The target is a flavin reductase from Actinomycetes, possibly one domain of the full protein; such enzymes use a nicotinamide cofactor to reduce flavins. The binder is a 78-residue minibinder.

Target sequence: MSSTADSFKAAFRHHPSGVAVITLDSTTGPVALTASSVFSVSAEPPMLVFSVAKMASASQPLHESSDIVVHLISVDQIDLAKLCAQRGADRFAGDVWTWSRYETGEPFFDAPAVRLRCRVTERVEAGASTLIVGEVLDIYISDDADAQAPLVYHDREWHRLDDGSVL

Starting binder sequence: SSILEEAHEEALRRFRASDGSLSDLLRLLKMLFEAGERQARAEGEGGDEFDFDFYMSAEDHAAVQELISAYQEREASS

The binder covered a largely greasy surface on the target's strands, edged by loops carrying arginines. Its helix 2 lay over target residues Met47, Glu122, Val124, Ala126, Leu131 and Val133, and reached Gly127 and Ala128. Its helix 3 met target Phe39 and Val41. Between these helices, a binder loop rich in Phe and Asp approached target Thr34, Ala85, Arg91, Tyr153 and Trp158.

All structures and outcomes here are computed by a structure prediction model, and none has been checked by experiment. Each variant was built on the reference, the best design so far, and compared with it. A variant predicted to be better became the new reference.

### Variant 1: Glu34 to Ala, Phe54 to Tyr

In the binder's helix 2, the Glu34 side chain hydrogen-bonded to the backbone of target Gly127 and packed against Ala126. Phe54, in the loop, packed against target Ala35 and Ser51. Taken together, the two mutations appeared to disfavor predicted binding strongly, and the reference stayed. The model gave no pose reliable enough to show new contacts. Ala cannot make Glu34's side-chain hydrogen bond, which may have contributed, but the pair was not separated.

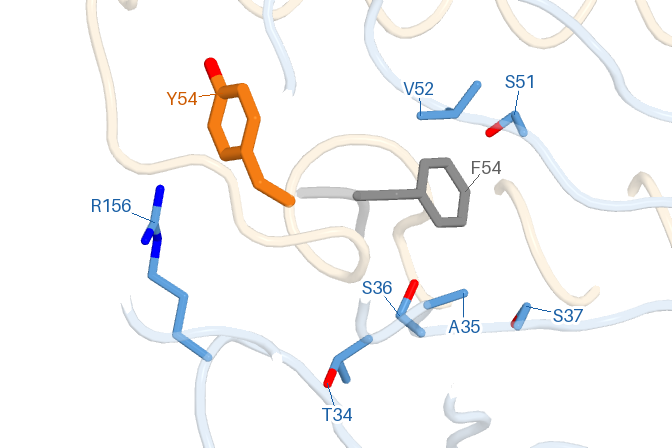
Binder Phe54 to Tyr, with the old side chain in gray, the new one in orange and target residues including Ala35, Ser36 and Ser51 in blue; the variant is laid onto the earlier design's pose. Throughout, dashed lines are the polar contacts of just the one model drawn; only those that persist from model to model count as bonds in the text.

### Variant 2: Asp53 to Gly

Binder Asp53, in the loop, formed a salt bridge with target Arg91 and packed against Leu33 and Ala56. Asp53 to Gly, predicted call: better. Gly53 became part of the reference. Its backbone now hydrogen-bonded with the backbones of target Thr34 and Ala53. Nearby, binder Phe50 reached Ala85, while Phe54 gained packing on Phe39 and a backbone pairing with Ser36. Glycine's small size may have let the loop settle closer, outweighing the lost salt bridge.

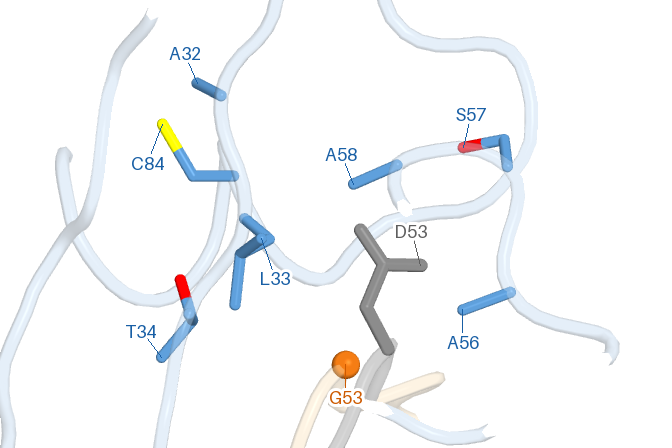
Binder Asp53 to Gly, near target Leu33, Thr34 and Ala56.

### Variant 3: Glu34 to Arg

This mutation returned to binder Glu34, still packed on target Ala126 and hydrogen-bonded through its side chain to the Gly127 backbone. What happened to predicted binding with Glu34 to Arg was that it went down, by a large margin. The reference kept Glu34. No trustworthy pose emerged, so Arg34's contacts are unknown. With only one residue changed, the loss can be assigned to it; reversing the charge probably removed an interaction that suited this spot.

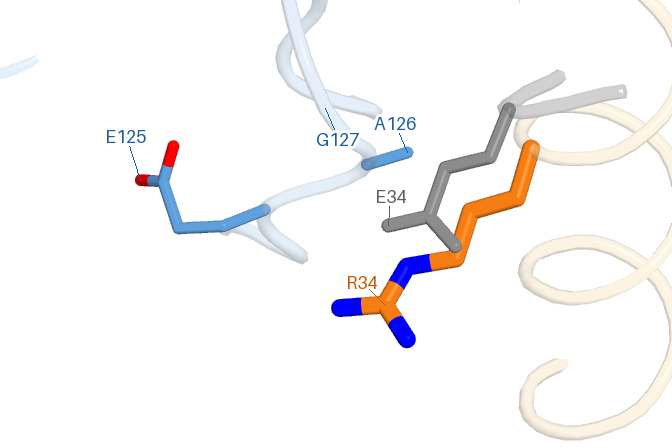
Binder Glu34 to Arg, near target Glu125, Ala126 and Gly127.

### Variant 4: Gly46 to Asp, Val64 to Leu

Binder Gly46 sat in the loop, only grazing target Arg156. Val64, in helix 3, packed against target Phe39. Our model estimated that the two mutations together greatly diminished binding, so neither was kept. The predicted placement was too uncertain to reveal what Asp46 or Leu64 touched. The earlier contacts do not explain the drop: an acid near an arginine and one greasy side chain in place of another both look reasonable on paper.

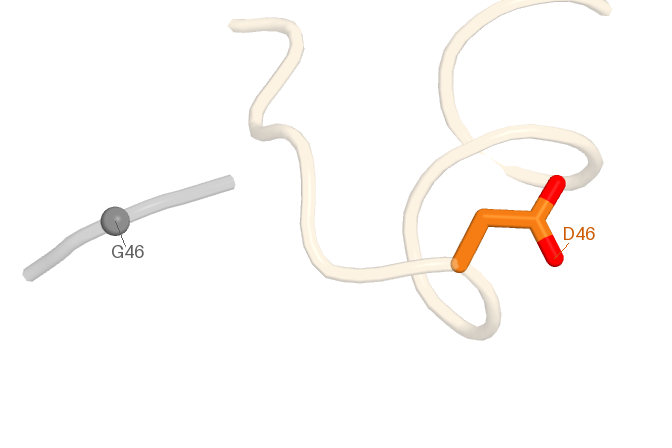
Binder Gly46 to Asp, laid onto the earlier design's pose, with no target residue close enough to be drawn.

### Variant 5: Glu45 to Ile, Tyr55 to Pro

Both mutations fell in the binder's loop. Glu45 had no lasting contact with the target, whereas Tyr55 packed against target Tyr153. According to the prediction, the pair made the binder far worse at holding the target, and the reference was unchanged. The model could not place this variant with confidence either. Swapping a large aromatic ring for Pro alters the contact surface, but the contacts do not show whether that, Ile45 or the combination was responsible.

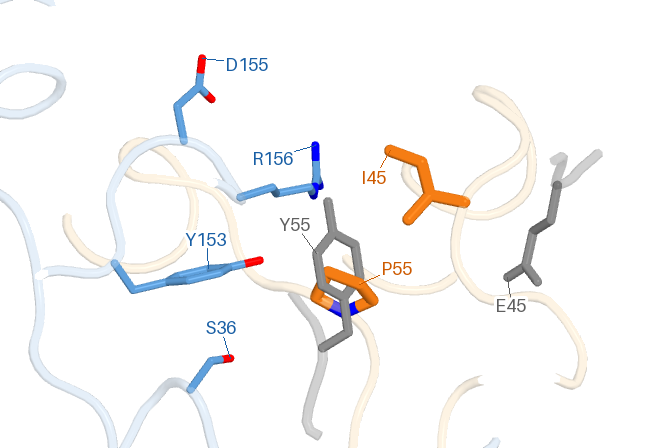
Binder Tyr55 to Pro and Glu45 to Ile, near target Ser36, Tyr153, Asp155 and Arg156.

### Variant 6: Phe50 to Asp, Phe52 to Met

Two loop aromatics were replaced. Binder Phe50 packed on target Lys82, Ala85 and Trp158; Phe52 packed on Thr34, Ala85, Tyr153 and Trp158. Taken together, these mutations appeared to favor predicted binding, and both were carried forward. Asp50's backbone hydrogen-bonded to Arg87, and Met52 kept all of Phe52's contacts except Trp158. Neighboring Asp51 gained a salt bridge with Arg91 and hydrogen bonds to Ser57, while Asp48 lost its links to Tyr153 and Arg156. Asp51's new charge pairing is a likely contributor.

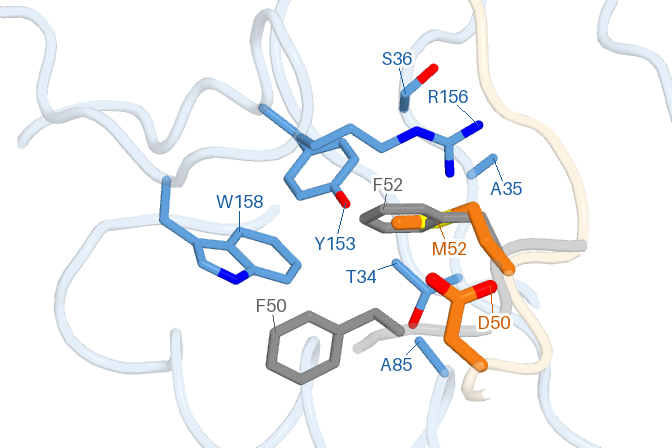
Binder Phe52 to Met and Phe50 to Asp, near target Thr34, Ala85, Tyr153 and Trp158.

### Variant 7: Leu25 to Tyr, Glu37 to Tyr

Both positions lie in the binder's helix 2. Leu25 made only slight contact with target Val41. Glu37 packed on target Ala128, and its side chain hydrogen-bonded to that residue's backbone. Leu25 to Tyr with Glu37 to Tyr, predicted call: far worse. The reference remained as it was. With no dependable pose, the new contacts stayed hidden. Tyr is bulkier than either original residue, so crowding is possible, though the two sites cannot be told apart.

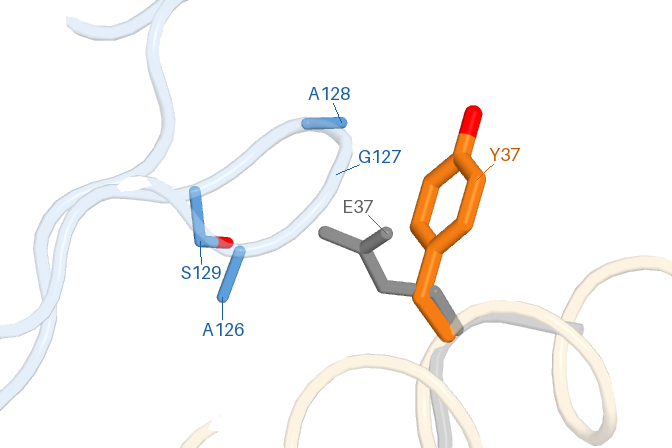
Binder Glu37 to Tyr, laid onto the earlier design's pose, near target Ala126, Gly127, Ala128 and Ser129.

### Variant 8: Leu29 to Ile, Glu34 to Asp, Phe54 to Leu

Binder Leu29 lightly touched target Leu131, and Glu34 held its place at Ala126 and Gly127. Phe54 packed among target Ala35, Ser37, Phe39, Phe50 and Ser51, with backbone hydrogen bonds to Thr34 and Ser36. What happened to predicted binding with this trio was that it went sharply down, and all three were dropped. The pose was again unreliable. Asp keeps Glu's charge but is shorter, so it may not have reached Gly127; the other two changes could also have contributed.

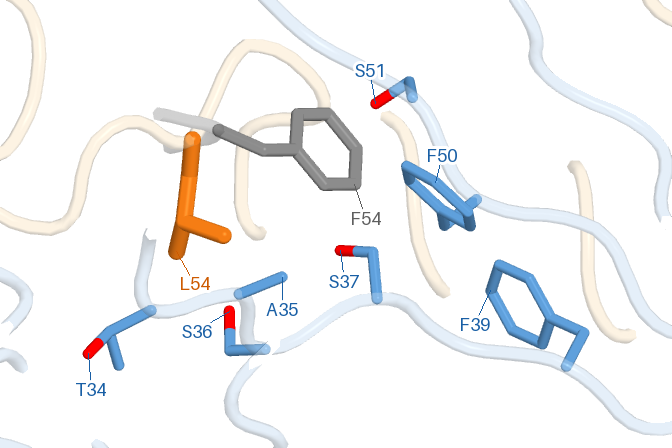
Binder Phe54 to Leu, near target Thr34, Ser36, Phe39, Phe50 and Ser51.

### Variant 9: Glu45 to Ile, Gly46 to Pro, Asp48 to Pro

These three loop residues did little at the interface: binder Glu45 had no steady contact, Gly46 brushed target Arg156, and Asp48 brushed Arg87. Our model estimated that the trio boosted binding, and all three joined the reference. Ile45 now lightly touched Arg156, Pro46's backbone hydrogen-bonded to it, and Pro48 touched nothing lasting. Asp51 gained packing on Ala85, but Gly53 lost its backbone pairings with Thr34 and Ala53, as did Phe54 with Thr34. Such mixed changes do not explain the gain.

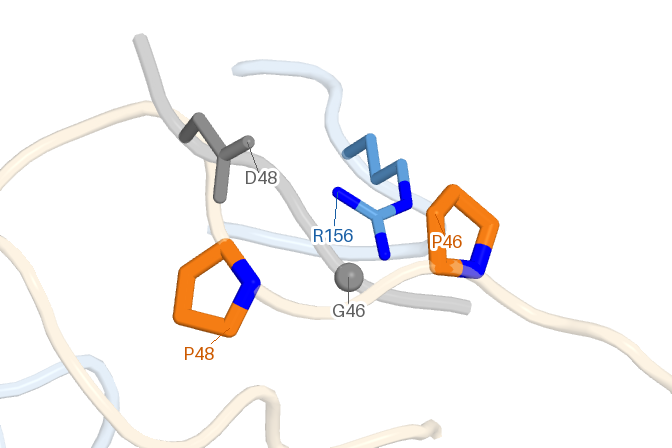
Binder Gly46 to Pro and Asp48 to Pro, near target Arg156.

### Variant 10: Leu22 to Gln, Leu29 to Trp

Binder Leu22 packed against target Met47 from helix 2, while Leu29, in the same helix, made faint contact with Leu131. According to the prediction, the paired mutations made the binder far worse at holding the target. Neither was adopted, and no firm pose was available for reading contacts. Polar Gln is a poorer match than Leu for greasy Met47, which may be part of the reason, but the much larger Trp29 came with it.

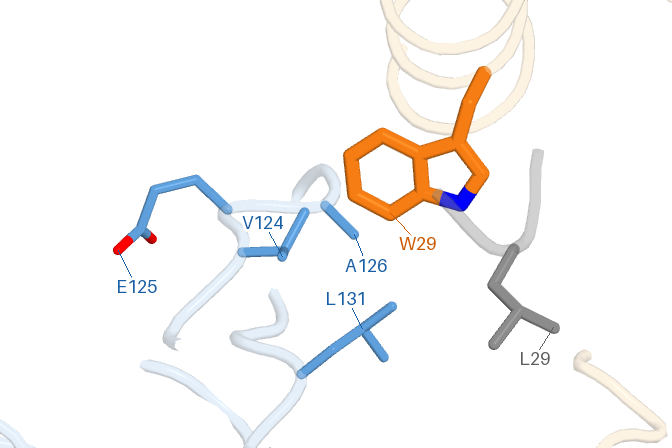
Binder Leu29 to Trp, laid onto the earlier design's pose, near target Val124, Glu125, Ala126 and Leu131.

### Variant 11: Glu37 to Gln, Tyr55 to Pro

Binder Glu37 packed on target Gly127 and Ala128, with a side-chain hydrogen bond to the Ala128 backbone. Tyr55 packed on Tyr153, Asp155 and Arg156. Taken together, the mutations appeared to favor predicted binding, and both were carried forward. Gln37's side chain hydrogen-bonded to the backbones of Ala126 and Ala128; Pro55 kept Asp155 and Arg156 but lost Tyr153. Uncharged Gln can still hydrogen-bond, which may have helped. Pro55 had appeared in a failed pair before, but in a different loop.

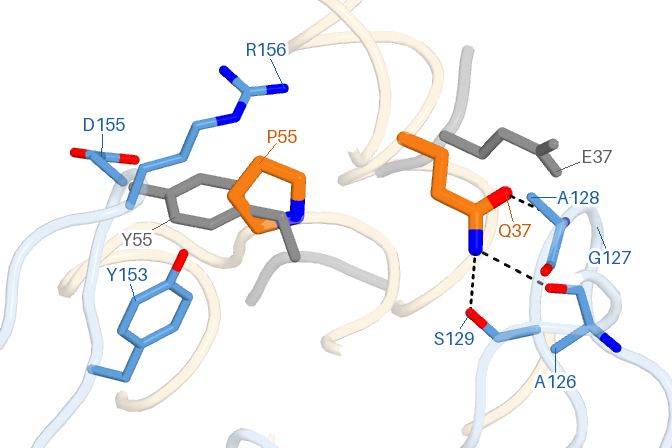
Binder Glu37 to Gln and Tyr55 to Pro, near target Ala126, Ala128, Asp155 and Arg156.

### Variant 12: Leu25 to Met, Leu29 to Ala, Tyr71 to Asn

Binder Leu25 and Leu29 still made only marginal contact, with target Val41 and Leu131 respectively. Tyr71, in helix 3, packed on Val41. The three mutations together, predicted call: far worse. The reference was retained, and the variant's contacts could not be established. Asn is smaller and more polar than Tyr, so it probably covers greasy Val41 less well, but the two helix 2 changes may have mattered as much.

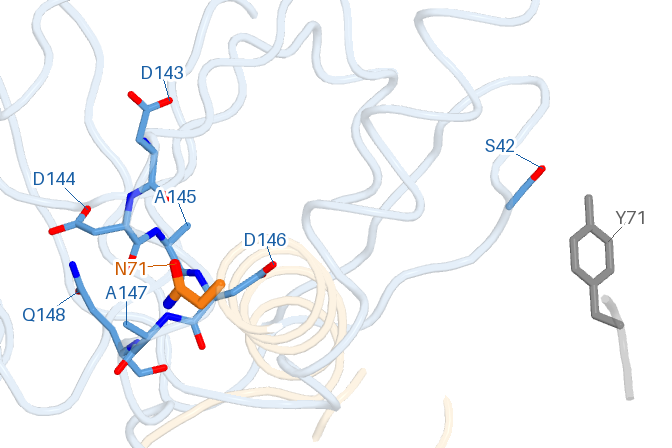
Binder Tyr71 to Asn, laid onto the earlier design's pose, near target Ser42 and residues Asp143 to Gln148.

### Variant 13: Gly47 to Pro

Binder Gly47, in the loop, made a backbone hydrogen bond to target Arg156. What happened to predicted binding with Gly47 to Pro was that it stayed about where it was, so the reference kept Gly47. Pro47 only skimmed Arg156, and Asp50 also lost its backbone hydrogen bond to Arg87. The near-even result suggests that these two hydrogen bonds added little to predicted affinity.

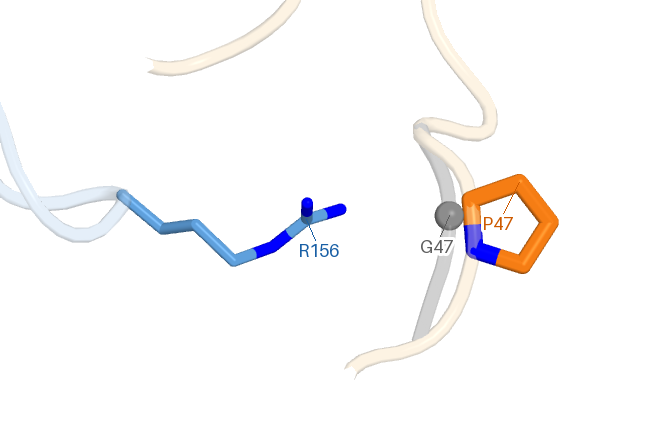
Binder Gly47 to Pro, near target Arg156.

### Variant 14: Asp51 to Gln

Binder Asp51 was a hub of the loop: it formed salt bridges with target Arg87 and Arg91, hydrogen-bonded to Ser57, paired with the Ala85 backbone, and packed on Ala56 and Ala85. Our model estimated that Asp51 to Gln greatly diminished binding, and Asp51 was kept. Gln51 retained only a hydrogen bond to Arg91. Asp50 lost its bond to Arg87, while His61 newly packed on target His15. Losing the negative charge between two arginines is the likely reason.

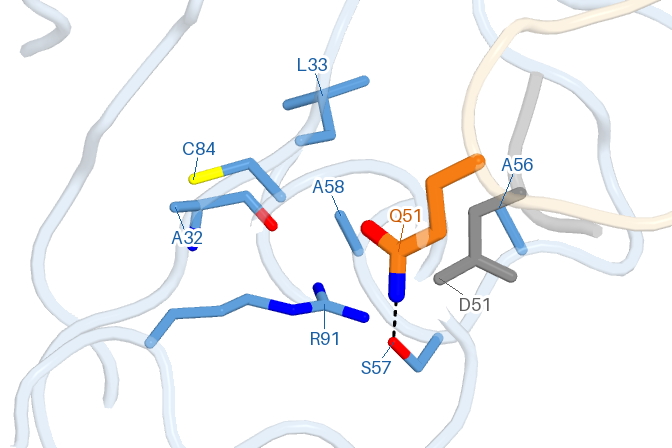
Binder Asp51 to Gln, near target Ala56, Ser57 and Arg91.

### Variant 15: Pro46 to Ile

Binder Pro46 contacted target Arg156 through a backbone hydrogen bond. According to the prediction, Pro46 to Ile made the binder no better or worse, to any clear degree, at holding the target. The reference kept Pro46. Ile46 made the same backbone hydrogen bond, which fits the similar result: the side chain here seemed to matter little.

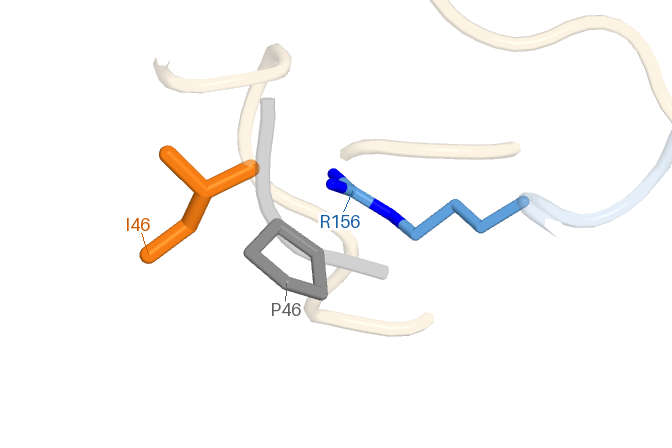
Binder Pro46 to Ile, near target Arg156.

### Variant 16: Ser23 to Lys

Binder Ser23, in helix 2, had no steady contact with the target. Taken on its own, Ser23 to Lys appeared to be about neutral for predicted binding, and it was not carried forward. Lys23 found no lasting partner either. Elsewhere, binder His61 gained a hydrogen bond to target Ser37, without a clear benefit. A residue that touches nothing before or after the change would be expected to have little effect.

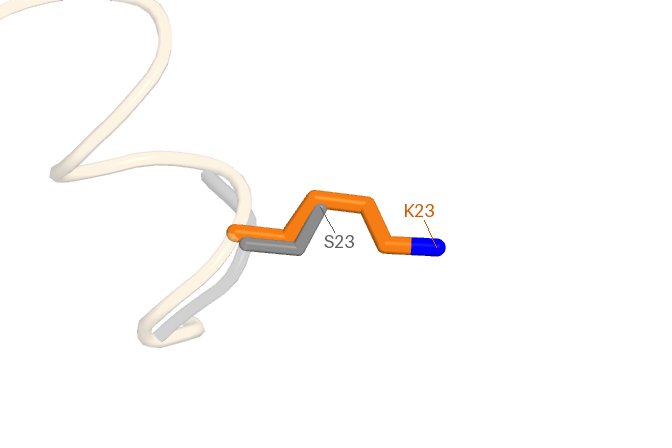
Binder Ser23 to Lys, with no target residue close enough to be drawn.

### Variant 17: Leu29 to Gln, Asp51 to Ser

Binder Leu29 grazed target Leu131, and Asp51 still held its salt bridges to Arg87 and Arg91 along with its contacts at Ala56, Ser57 and Ala85. Leu29 to Gln with Asp51 to Ser, predicted call: far worse. Both were rejected, and the pose was too doubtful to interpret. Ser carries no charge to pair with the arginines, a plausible cause, although Gln29 may have added to the loss.

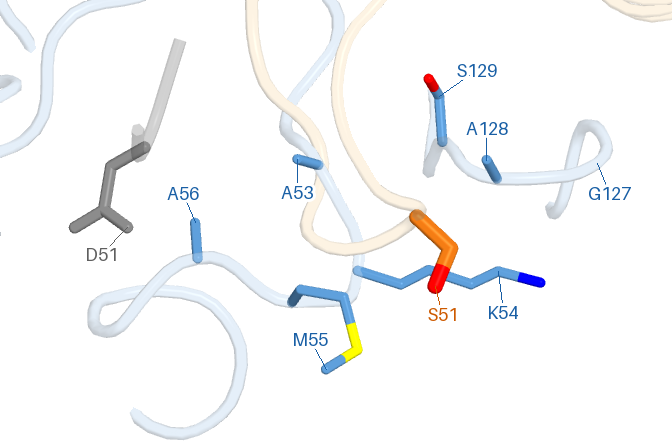
Binder Asp51 to Ser, laid onto the earlier design's pose, near target Ala56 and Ala128.

### The best design

The best predicted design was the reference set by variant 11. It combined Glu37 to Gln, Glu45 to Ile, Gly46 to Pro, Asp48 to Pro, Phe50 to Asp, Phe52 to Met, Asp53 to Gly and Tyr55 to Pro, and was predicted to bind far better than the start.

Final binder sequence: SSILEEAHEEALRRFRASDGSLSDLLRLLKMLFEAGQRQARAEGIPGPEDDMGFPMSAEDHAAVQELISAYQEREASS

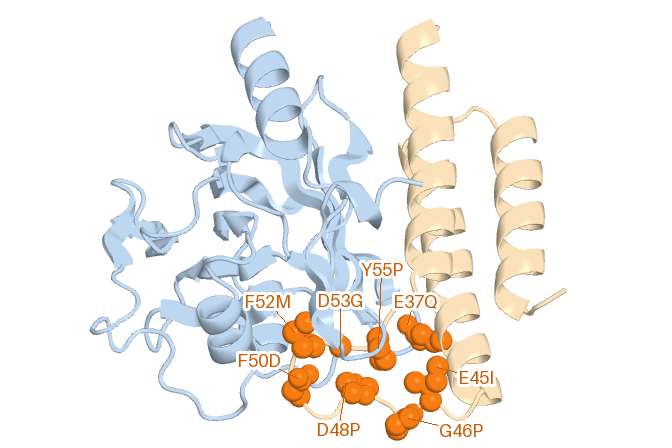
The whole final complex, with the target in pale blue, the binder in pale orange and the side chains that differ from the start as orange spheres.

### What this target wants from a binder

The predictions favor an acid at binder position 51, facing target Arg87 and Arg91. Gln alone was costly there, and Ser failed alongside another change. They also favor Glu at position 34, beside target Ala126 and Gly127: Arg alone was costly, and Ala and Asp both failed in company. At position 37, Gln was accepted as part of a pair, while Tyr belonged to a failed one.

Greasy side chains suit the strands. Leu22, Leu26 and Phe33 cover target Met47, Val133 and Leu131, while Val64, Ile68 and Tyr71 cover Phe39 and Val41. Replacing Leu22, Val64 or Tyr71 coincided with large losses, but always in combination. The same caution applies to Leu25, Leu29 and Phe54, which are best left alone until tested singly.

In the loop, Gly was favored over Asp at position 53 even though a salt bridge was lost, so not every acid near an arginine helps. Asp50 with Met52 was favored over two Phe residues. Positions 46 and 47 tolerated single changes, as did Ser23 outside the contact surface, making them freer places to vary. The predictions advise most strongly against removing the charge at 51 or reversing it at 34.